An aspartate near the start of a helix stands out in this site on ATP synthase subunit delta from Chlorobium phaeovibrioides: it places a negative charge right beside a hydrophobic patch. The starting design, a 66-residue minibinder, lays its first two helices across this surface. All structures and binding effects here are computational predictions, and none has been measured in a laboratory.

Target: MSSVIASRRYAYAFLSAAEAGGFLETVTGEMQMVGETLAASRDLQRALASPLINADRKTHLLEEIFAEAVGDKMMLFLRLIAHKKRAGILGGITQEFAALLDEKNGIVNAAVTSATELSDSQQKALSRSLEGYTGKKVRSAMKIDESLIGGLSVKIGDTIFDGSVRHQLQLLREKLVAVEA

Starting binder: MSESEEELIIEFRVEAFIRVARALRAGGKSTREDIIAAVRYISRVFRKAARGEGEDEDEDEDEEEE

A model of the two together, with the target as the first chain:
């Protein structure tokens, strides 16, 4: 539990410093790259989290991987995280940084799971419906799960919303009732 | 299953990541995609080697014992 809180505090502090210093755009892409690199390797994450590897060794590892891929401000941040013995939560820090930035920019992230592949036009229609429903810009990540009951599931934050299917059925039901009345 | 064995494995993996990162730079392949692909690949190599040492050694599945 404290690792989530710590991740958000480090991410917030770095985002605030980047805004104040005018380098937010640069480190946004770099933070995403760091996060994707960690996501690609559980072994890298384990090495950074291991108490058997000292902070200087973790700092060196981060430098060797990232020094040519990120600028001085990001590399300074990575060194700080390693020296504070928090390299193990770096993946969480990158996730919280992205979440804080999206929150600042009024972007809602939707995880869309579908029983079948959606066409491009269906994806655009879904995004428009979600933007209408949330009142915010929506970034959708699509995946297919053929075991899904109900055909479509949307997760926004911690809320799982399958009401898009239920909502459409409710609208259809309302039309049918109106015709019969 | 000792801590000293775990430490050796982790140190070996750290060194492998460092050497792969250096090789990418020496070859002029330091793009985001290059780094991510290399990290993914070497991690797959680690898991395959661990399976071979712990589970799929050739003598374990020898049914030619007659």
């Amino acid at each position: 539990m404290s690792s989530v809180i710590a991740s958000r505090r480090y991410a917030y502090a770095f985002l605030s410093a980047a805004e104040a210093g005018g380098f937010l755009e640069t480190v946004t892409g770099e933070m995403q790259m760091v996060g994707e690199t960690l996501a690609a390797s559980r072994d890298l994450q384990r090495a950074l989290a291991s108490p058997l590897i000292n902070a200087d060794r973790k700092t060196h590892l981060l430098e060797e991987i990232f020094a040519e891929a990120v600028g001085d401000k990001m590399m300074l941040f990575l060194r700080l995280i390693a020296h504070k013995k928090r390299a193990g939560i770096l993946g969480g820090i990158t996730q919280e940084f992205a979440a804080l930035l999206d929150e600042k920019n009024g972007i809602v992230n939707a995880a869309v799971t579908s029983a079948t592949e959606l066409s491009d036009s269906q994806q655009k229609a879904l995004s428009r419906s979600l933007e209408g429903y949330t009142g915010k810009k929506v970034r959708s990540a699509m995946k297919i799960d053929e075991s899904l009951i109900g055909g479509l599931s949307v997760k926004i934050g911690d809320t799982i919303f399958d009401g898009s299917v239920r909502h459409q059925l409710q609208l259809l039901r309302e039309k049918l009732v109106a015709v019969e009345a | 299953m000792s801590e000293s064995e775990e430490e050796l494995i982790i140190e070996f993996r750290v060194e492998a990541f460092i050497r792969v990162a250096r090789a990418l730079r020496a070859g002029g392949k330091s793009t985001r995609e290059d780094i991510i692909a290399a990290v993914r690949y070497i991690s797959r190599v680690f898991r395959k080697a661990a399976r071979g040492e712990g589970e799929d050694e050739d003598e374990d599945e020898d049914e030619e014992e007659e």

That aspartate is target Asp43. Binder helix 1 runs from target Leu52 and Ile53 past Arg57 and Leu61 to Glu64, while helix 2 follows target Gln32 through Asp43. Mutations are always in the binder, and each mutant is compared with the template, the best design so far.

The first mutant is Glu7→Lys/Glu11→Asp, in helix 1. Glu7 rests on target Leu52, while Glu11 lies against target Ile53 and forms a salt bridge with Arg57. The pair is predicted to strengthen binding and becomes the template. Lys7 still rests on Leu52, and the shorter Asp11 only grazes its partners. The contacts don't explain the gain, though a less negative binder might suit this acidic target.

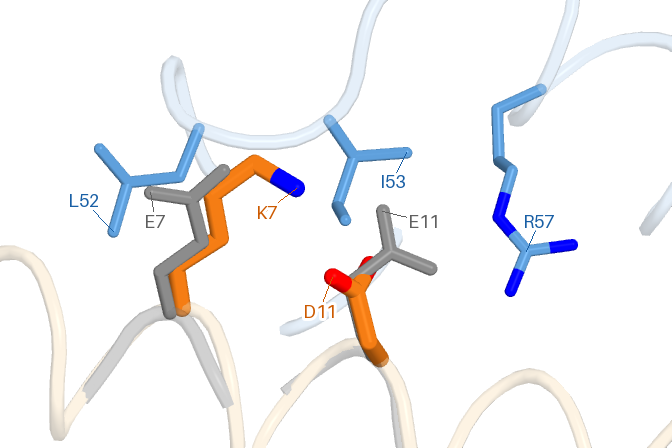
Glu7→Lys and Glu11→Asp by target Leu52, Ile53 and Arg57, with old side chains gray, new ones orange and target residues blue. In every panel, a dashed line is a polar contact in that particular model; the discussion ignores those that don't recur across predictions.

In Glu6→Arg/Phe17→Tyr, the original glutamate touches target Leu52, and the phenylalanine ring sits against target Asp43 and Leu44. Binding is predicted to weaken sharply. Arg6 hardly reaches Leu52, while Tyr17 keeps Leu44, leaves Asp43 and hydrogen-bonds to target Ser41. The added hydroxyl may crowd a spot that fits a plain ring, but either mutation could be responsible.

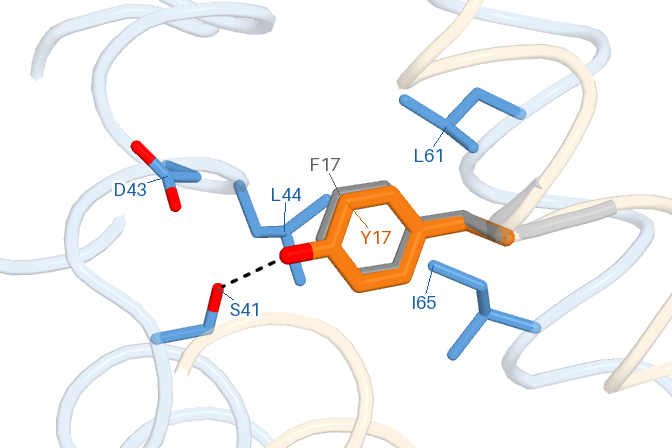
Phe17→Tyr among target Ser41, Asp43, Leu44, Leu61 and Ile65.

Ser43→Asp/Ala50→Arg/Glu57→Asp replaces a helix 2 serine that hydrogen-bonds to target Ser41 and Asp43, plus two residues without lasting target contacts. This combination is predicted to weaken binding. Binder Asp43 keeps the Ser41 bond and reaches the backbone of target Arg42 and Asp43. Arg50 pairs with target Asp43 but approaches target Arg46. Both new residues sit near like charges, which may offset their new bonds.

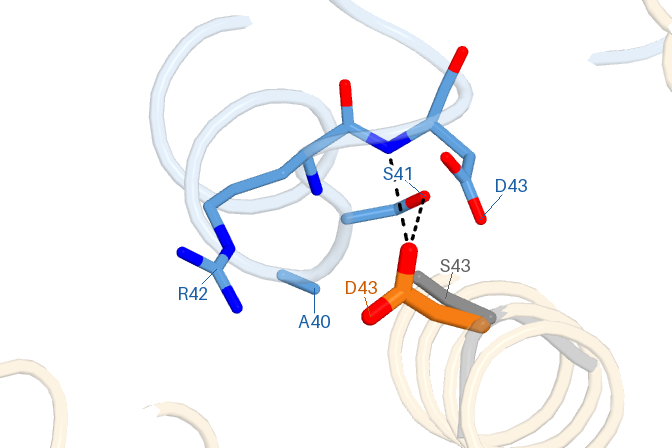
Ser43→Asp beside target Ala40, Ser41, Arg42 and Asp43.

Arg25→Lys/Phe46→Arg alters both helices. Arg25 holds target Glu64 through a salt bridge and a backbone hydrogen bond and leans on Glu68, while Phe46 lies against target Asp43. The mutant is predicted to weaken binding severely, and no reliable bound arrangement emerges. Lysine keeps the charge but lacks arginine's broad hydrogen-bonding head, and losing the ring at 46 could also hurt.

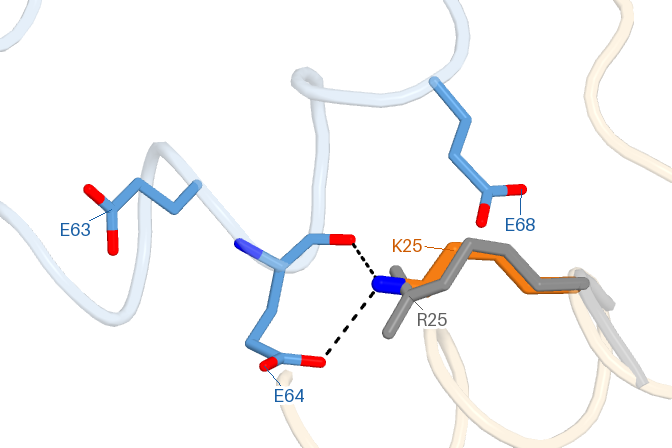
Arg25→Lys near target Glu63, Glu64 and Glu68.

Arg13→Gln/Ala21→Leu/Arg25→Met stays within helix 1. Arg13 pairs with target Asp43, Ala21 sits against target Glu64 and Ile65, and Arg25 grips Glu64. Predicted binding is far weaker, with no trustworthy placement of the binder. Removing arginines from the target's acids while adding bulk at 21 offers several plausible causes that cannot be separated.

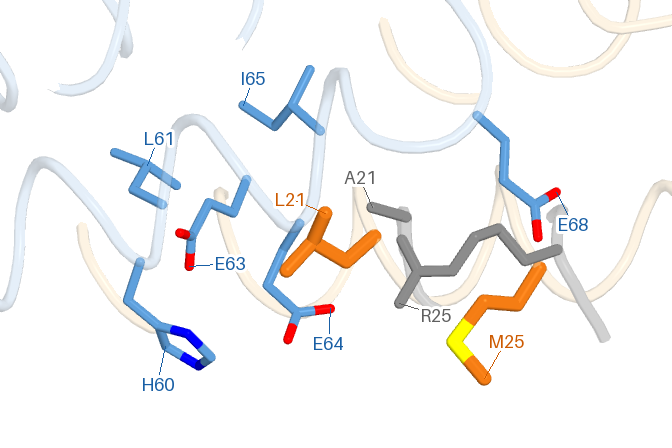
Ala21→Leu and Arg25→Met, overlaid on the template's pose, with target His60, Leu61, Glu63, Glu64, Ile65 and Glu68.

Ala21→Met/Ile36→Phe enlarges the alanine facing target Glu64 and Ile65 and the isoleucine lying on target Glu36 and Thr37. Together they are predicted to weaken binding. Met21 keeps the same neighbors, but Phe36 trades Thr37 for Ala40, and binder Arg32 loses its salt bridge to target Glu36. Contacts shift along both helices, suggesting that the bulk changes how the binder sits.

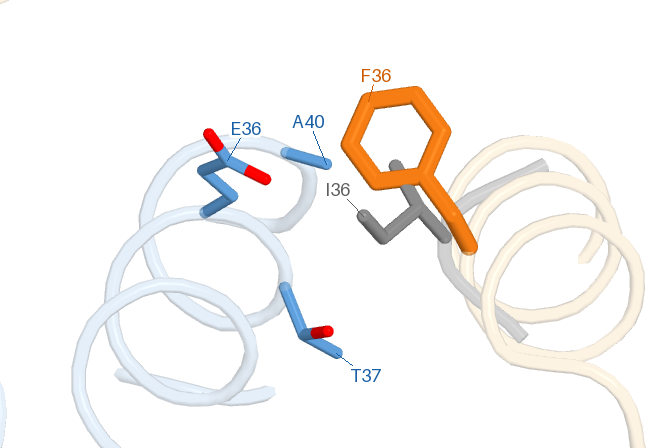
Ile36→Phe over target Glu36, Thr37 and Ala40.

Next comes Glu3→Ser/Ile18→Met/Ser30→Asn. In the template, Glu3 touches target Leu52, Ile18 covers target Leu61 and Glu64, and the loop residue Ser30 hydrogen-bonds to target Glu68. The prediction is much weaker binding. Met18 additionally reaches target His60, but Ser3 and Asn30 barely meet the target, and binder Ile10 leaves target Ala47. A flexible methionine may fit less snugly than isoleucine, though its share is unknown.

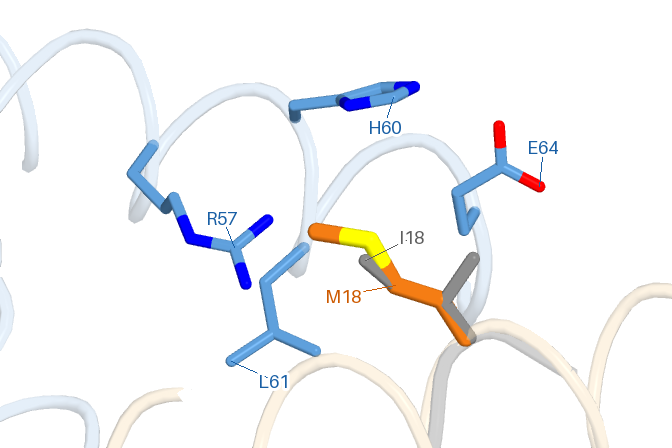
Ile18→Met near target Arg57, His60, Leu61 and Glu64.

Lys7→Glu/Ile10→Val/Ser43→Asp changes the lysine on target Leu52, the isoleucine on target Ala47 and Ile53, and the serine bonded to target Ser41 and Asp43. It is predicted to weaken binding greatly. Glu7 retains Leu52, the smaller Val10 loses Ala47, and binder Asp43 again finds the target backbone. Thinner hydrophobic packing and added negative charge are both reasonable suspects.

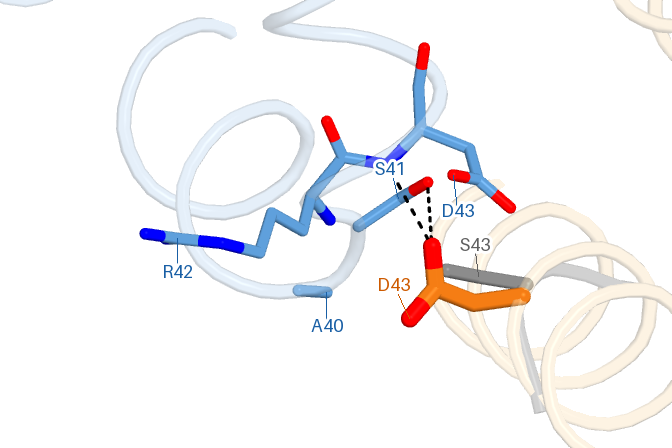
Ser43→Asp with target Ala40, Ser41, Arg42 and Asp43.

With Ile36→Leu/Phe46→Asn, the residues replaced are helix 2's contacts to target Glu36 and Thr37 and to target Asp43, respectively. Modelled binding falls steeply, and the complex has no dependable pose. Leucine branches differently from isoleucine, while asparagine is polar and a poor helix former, so either packing or the helix itself may suffer.

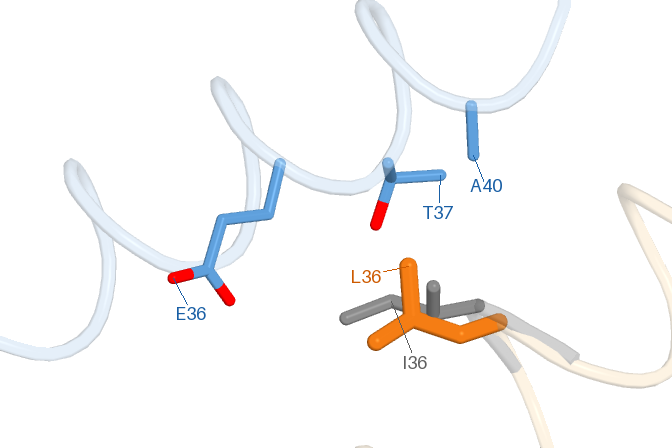
Ile36→Leu by target Glu36, Thr37 and Ala40.

Glu15→Asp/Val39→Asn shortens a salt-bridge partner of target Arg57 and replaces the valine lying on target Thr37 and Ser41. Binding is predicted to stay about the same, so the template stands. Asp15 retains the bridge, and Asn39 stays on Thr37 while making a hydrogen bond with Ser41 that involves the backbone. This polar stretch of the target seems to accommodate an amide.

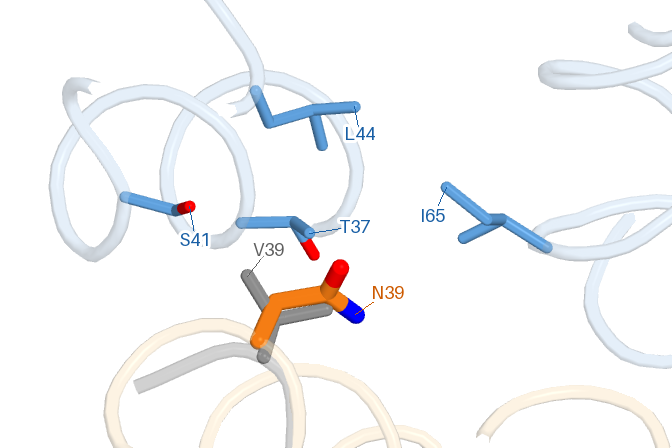
Val39→Asn near target Thr37, Ser41, Leu44 and Ile65.

In Ser30→Ala/Asp34→Asn/Ser43→Asp, Ser30 starts out bonded to target Glu68, Asp34 has no regular target partner, and Ser43 bonds to target Ser41 and Asp43. The set is predicted to strengthen binding, and all three mutations enter the template.

Ala30 gives up its hydrogen bond, Asn34 stays clear of the target, and binder Arg25 gains contact with target Ala67. Binder Asp43 bonds to target Ser41 and the backbone of Arg42 and Asp43. Carboxylates suit the exposed backbone NH groups at the start of a helix, which may outweigh the nearby like charge. Yet this mutation also appears in two weaker mutants, so its company matters. Here Asn34 cancels the added charge, which may help.

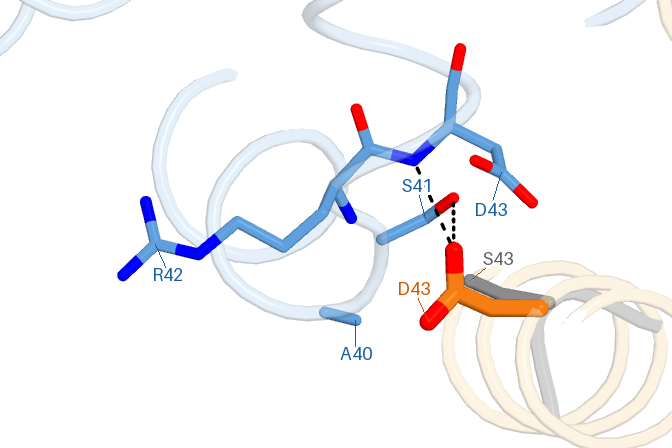
Ser43→Asp facing target Ala40, Ser41, Arg42 and Asp43.

Ala21→Gly/Glu57→Asp trims an alanine that now only brushes target Glu64 and Ile65, along with a helix 3 glutamate away from the interface. The result is predicted to weaken binding. Gly21 remains in marginal contact, and binder Arg25 loses target Ala67. Glycine may loosen helix 1, which would fit a preference for a small, helix-friendly residue here.

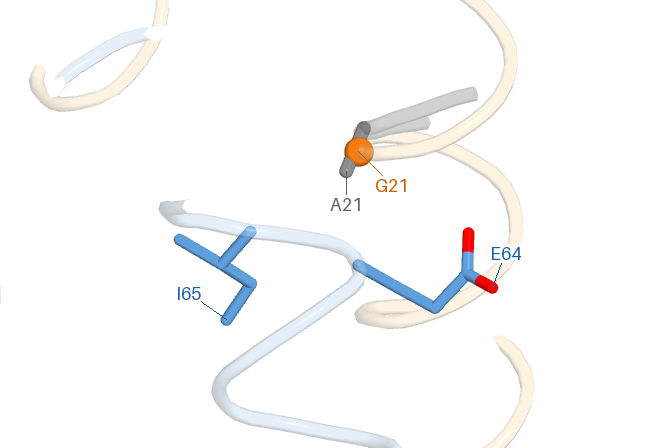
Ala21→Gly opposite target Glu64 and Ile65.

Glu53→Leu/Glu59→Asp changes loop and helix 3 residues with no persistent target contact. Predicted binding is essentially unchanged, and the template is kept. Neither replacement engages the target, which probably explains the indifference.

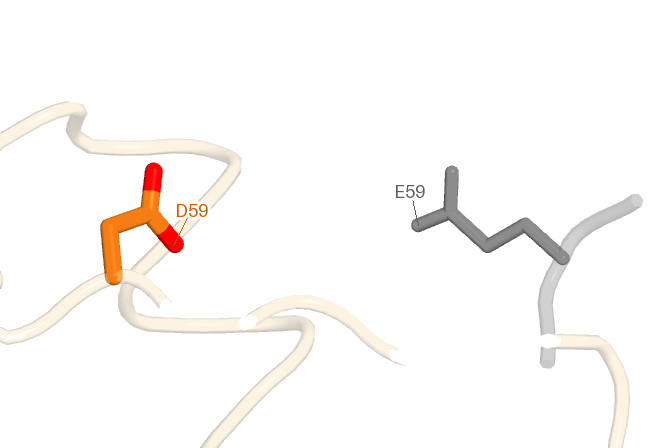
Glu59→Asp, with the template overlaid on the mutant's pose and no target residue close enough to draw.

Gly27→Ala/Glu57→Asp/Glu59→Asp involves the end of helix 1 and two helix 3 positions, none in steady contact with the target. It is predicted to leave binding much as it is and is not carried forward. No contacts appear. Since Glu57→Asp seems harmless here, Gly21 becomes the likelier cause of the earlier loss with that pair.

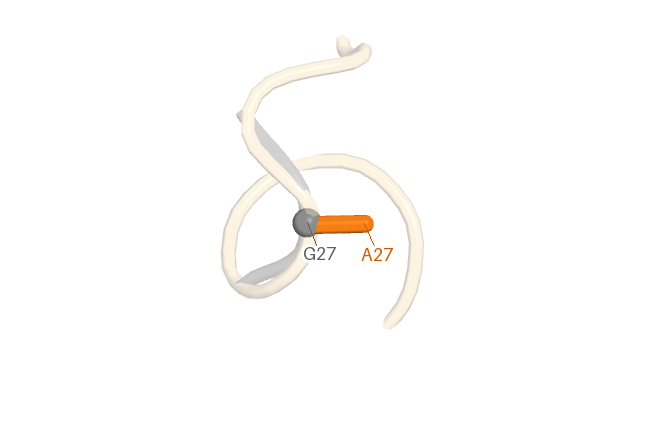
Gly27→Ala, with no target residue near enough to show.

Phe17→Leu/Asp43→Pro replaces the ring on target Asp43 and Leu44 and the aspartate bonded to target Ser41 and the adjacent backbone. These mutations are predicted to weaken binding substantially. Leu17 keeps the ring's partners and adds target Leu61, but Pro43 loses the aspartate's hydrogen bonds. Proline also tends to kink a helix, making it the stronger suspect, although it is not tested alone.

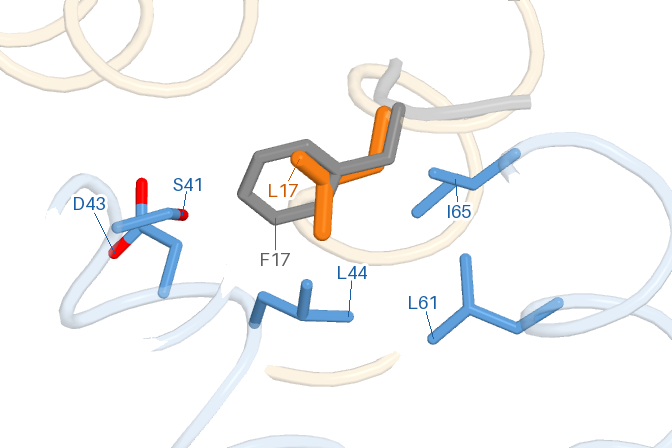
Phe17→Leu among target Ser41, Asp43, Leu44, Leu61 and Ile65.

For Glu6→Gln/Phe46→Leu, the glutamate rests on target Leu52 and the phenylalanine by now just skims target Asp43. Little change in binding is predicted, and the template stays. Both replacements touch the target only lightly, and binder Arg32 loses its bridge to target Glu36 without an evident net cost. Position 46 evidently can do without an aromatic ring, at least when it stays hydrophobic.

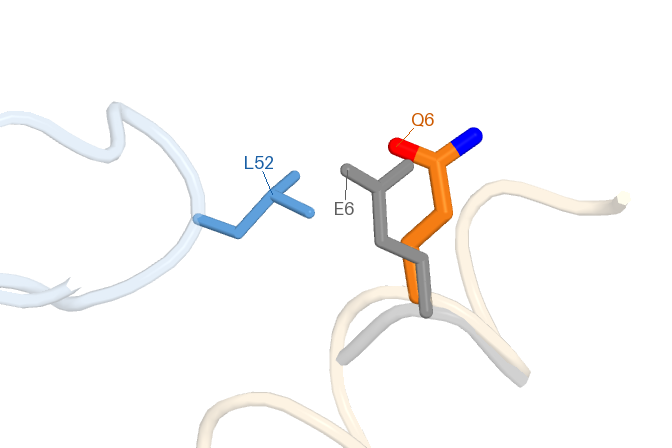
Glu6→Gln beside target Leu52.

Glu3→Val/Arg25→Ala swaps out a contact with target Leu52 and the arginine that bonds to target Glu64 and lies along Ala67 and Glu68. Binding is predicted to weaken. Val3 scarcely touches Leu52, and Ala25 only grazes Glu68. Binder Ala21 settles against target Glu64 and Ile65, but that apparently does not make up for the lost salt bridge and backbone bond.

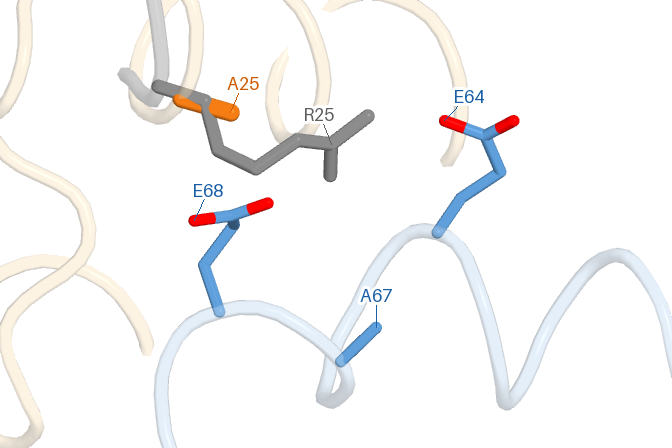
Arg25→Ala near target Glu64, Ala67 and Glu68.

Arg25→Asn/Phe46→Lys replaces that same arginine on target Glu64, Ala67 and Glu68, plus the ring skimming target Asp43. A large drop in binding is predicted. Asn25 preserves the backbone bond and the Glu68 contact but cannot form the salt bridge, and Lys46 hardly engages Asp43. The missing charge at 25 probably contributes, and a polar residue at 46 may disturb the binder's own packing.

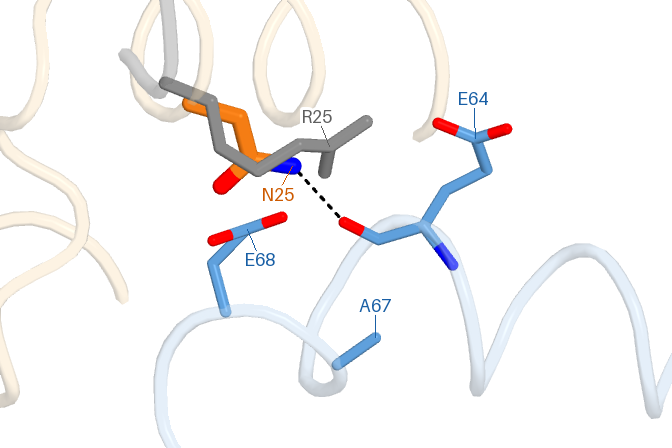
Arg25→Asn with target Glu64, Ala67 and Glu68.

The best design overall carries Glu7→Lys/Glu11→Asp/Ser30→Ala/Asp34→Asn/Ser43→Asp. It is predicted to bind far more strongly than the start, with a confidently modelled interface in which binder Asp11 does form a salt bridge with target Arg57.

Final binder: MSESEEKLIIDFRVEAFIRVARALRAGGKATRENIIAAVRYIDRVFRKAARGEGEDEDEDEDEEEE

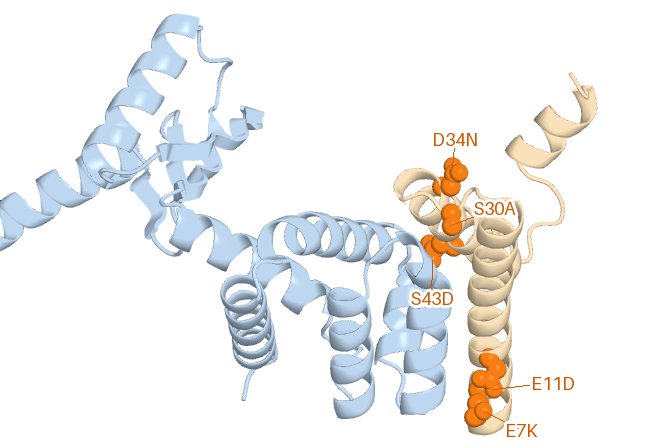
The final complex, with the target pale blue, the binder pale orange and side chains that differ from the start as orange spheres.

For this target, the predictions favor a hydrophobic stripe on binder helix 1: Ile10 on target Ala47 and Ile53, Val14 and Ile18 on Leu61, and Phe17 on Leu44, with a small alanine at 21. Complementary charges surround it. Binder Arg13 meets target Asp43, acids at 11 and 15 meet Arg57, and Arg22 and Arg25 meet Glu64. Every mutant lacking Arg25 has weaker predicted binding, though none changes it alone.

On helix 2, they favor Ile35 on target Met33, Ile36 on Thr37, valine or asparagine at 39, and a hydrophobic residue at 46. Position 43 suits a small hydrogen-bonding side chain facing target Ser41, with aspartate favored alongside Ala30 and Asn34. The modelled results argue against bulk or glycine at 21, proline at 43, polar residues at 46 and trimming Ile10, with the caution that each was tried only in combination. Small changes in the acidic tail appear to offer little.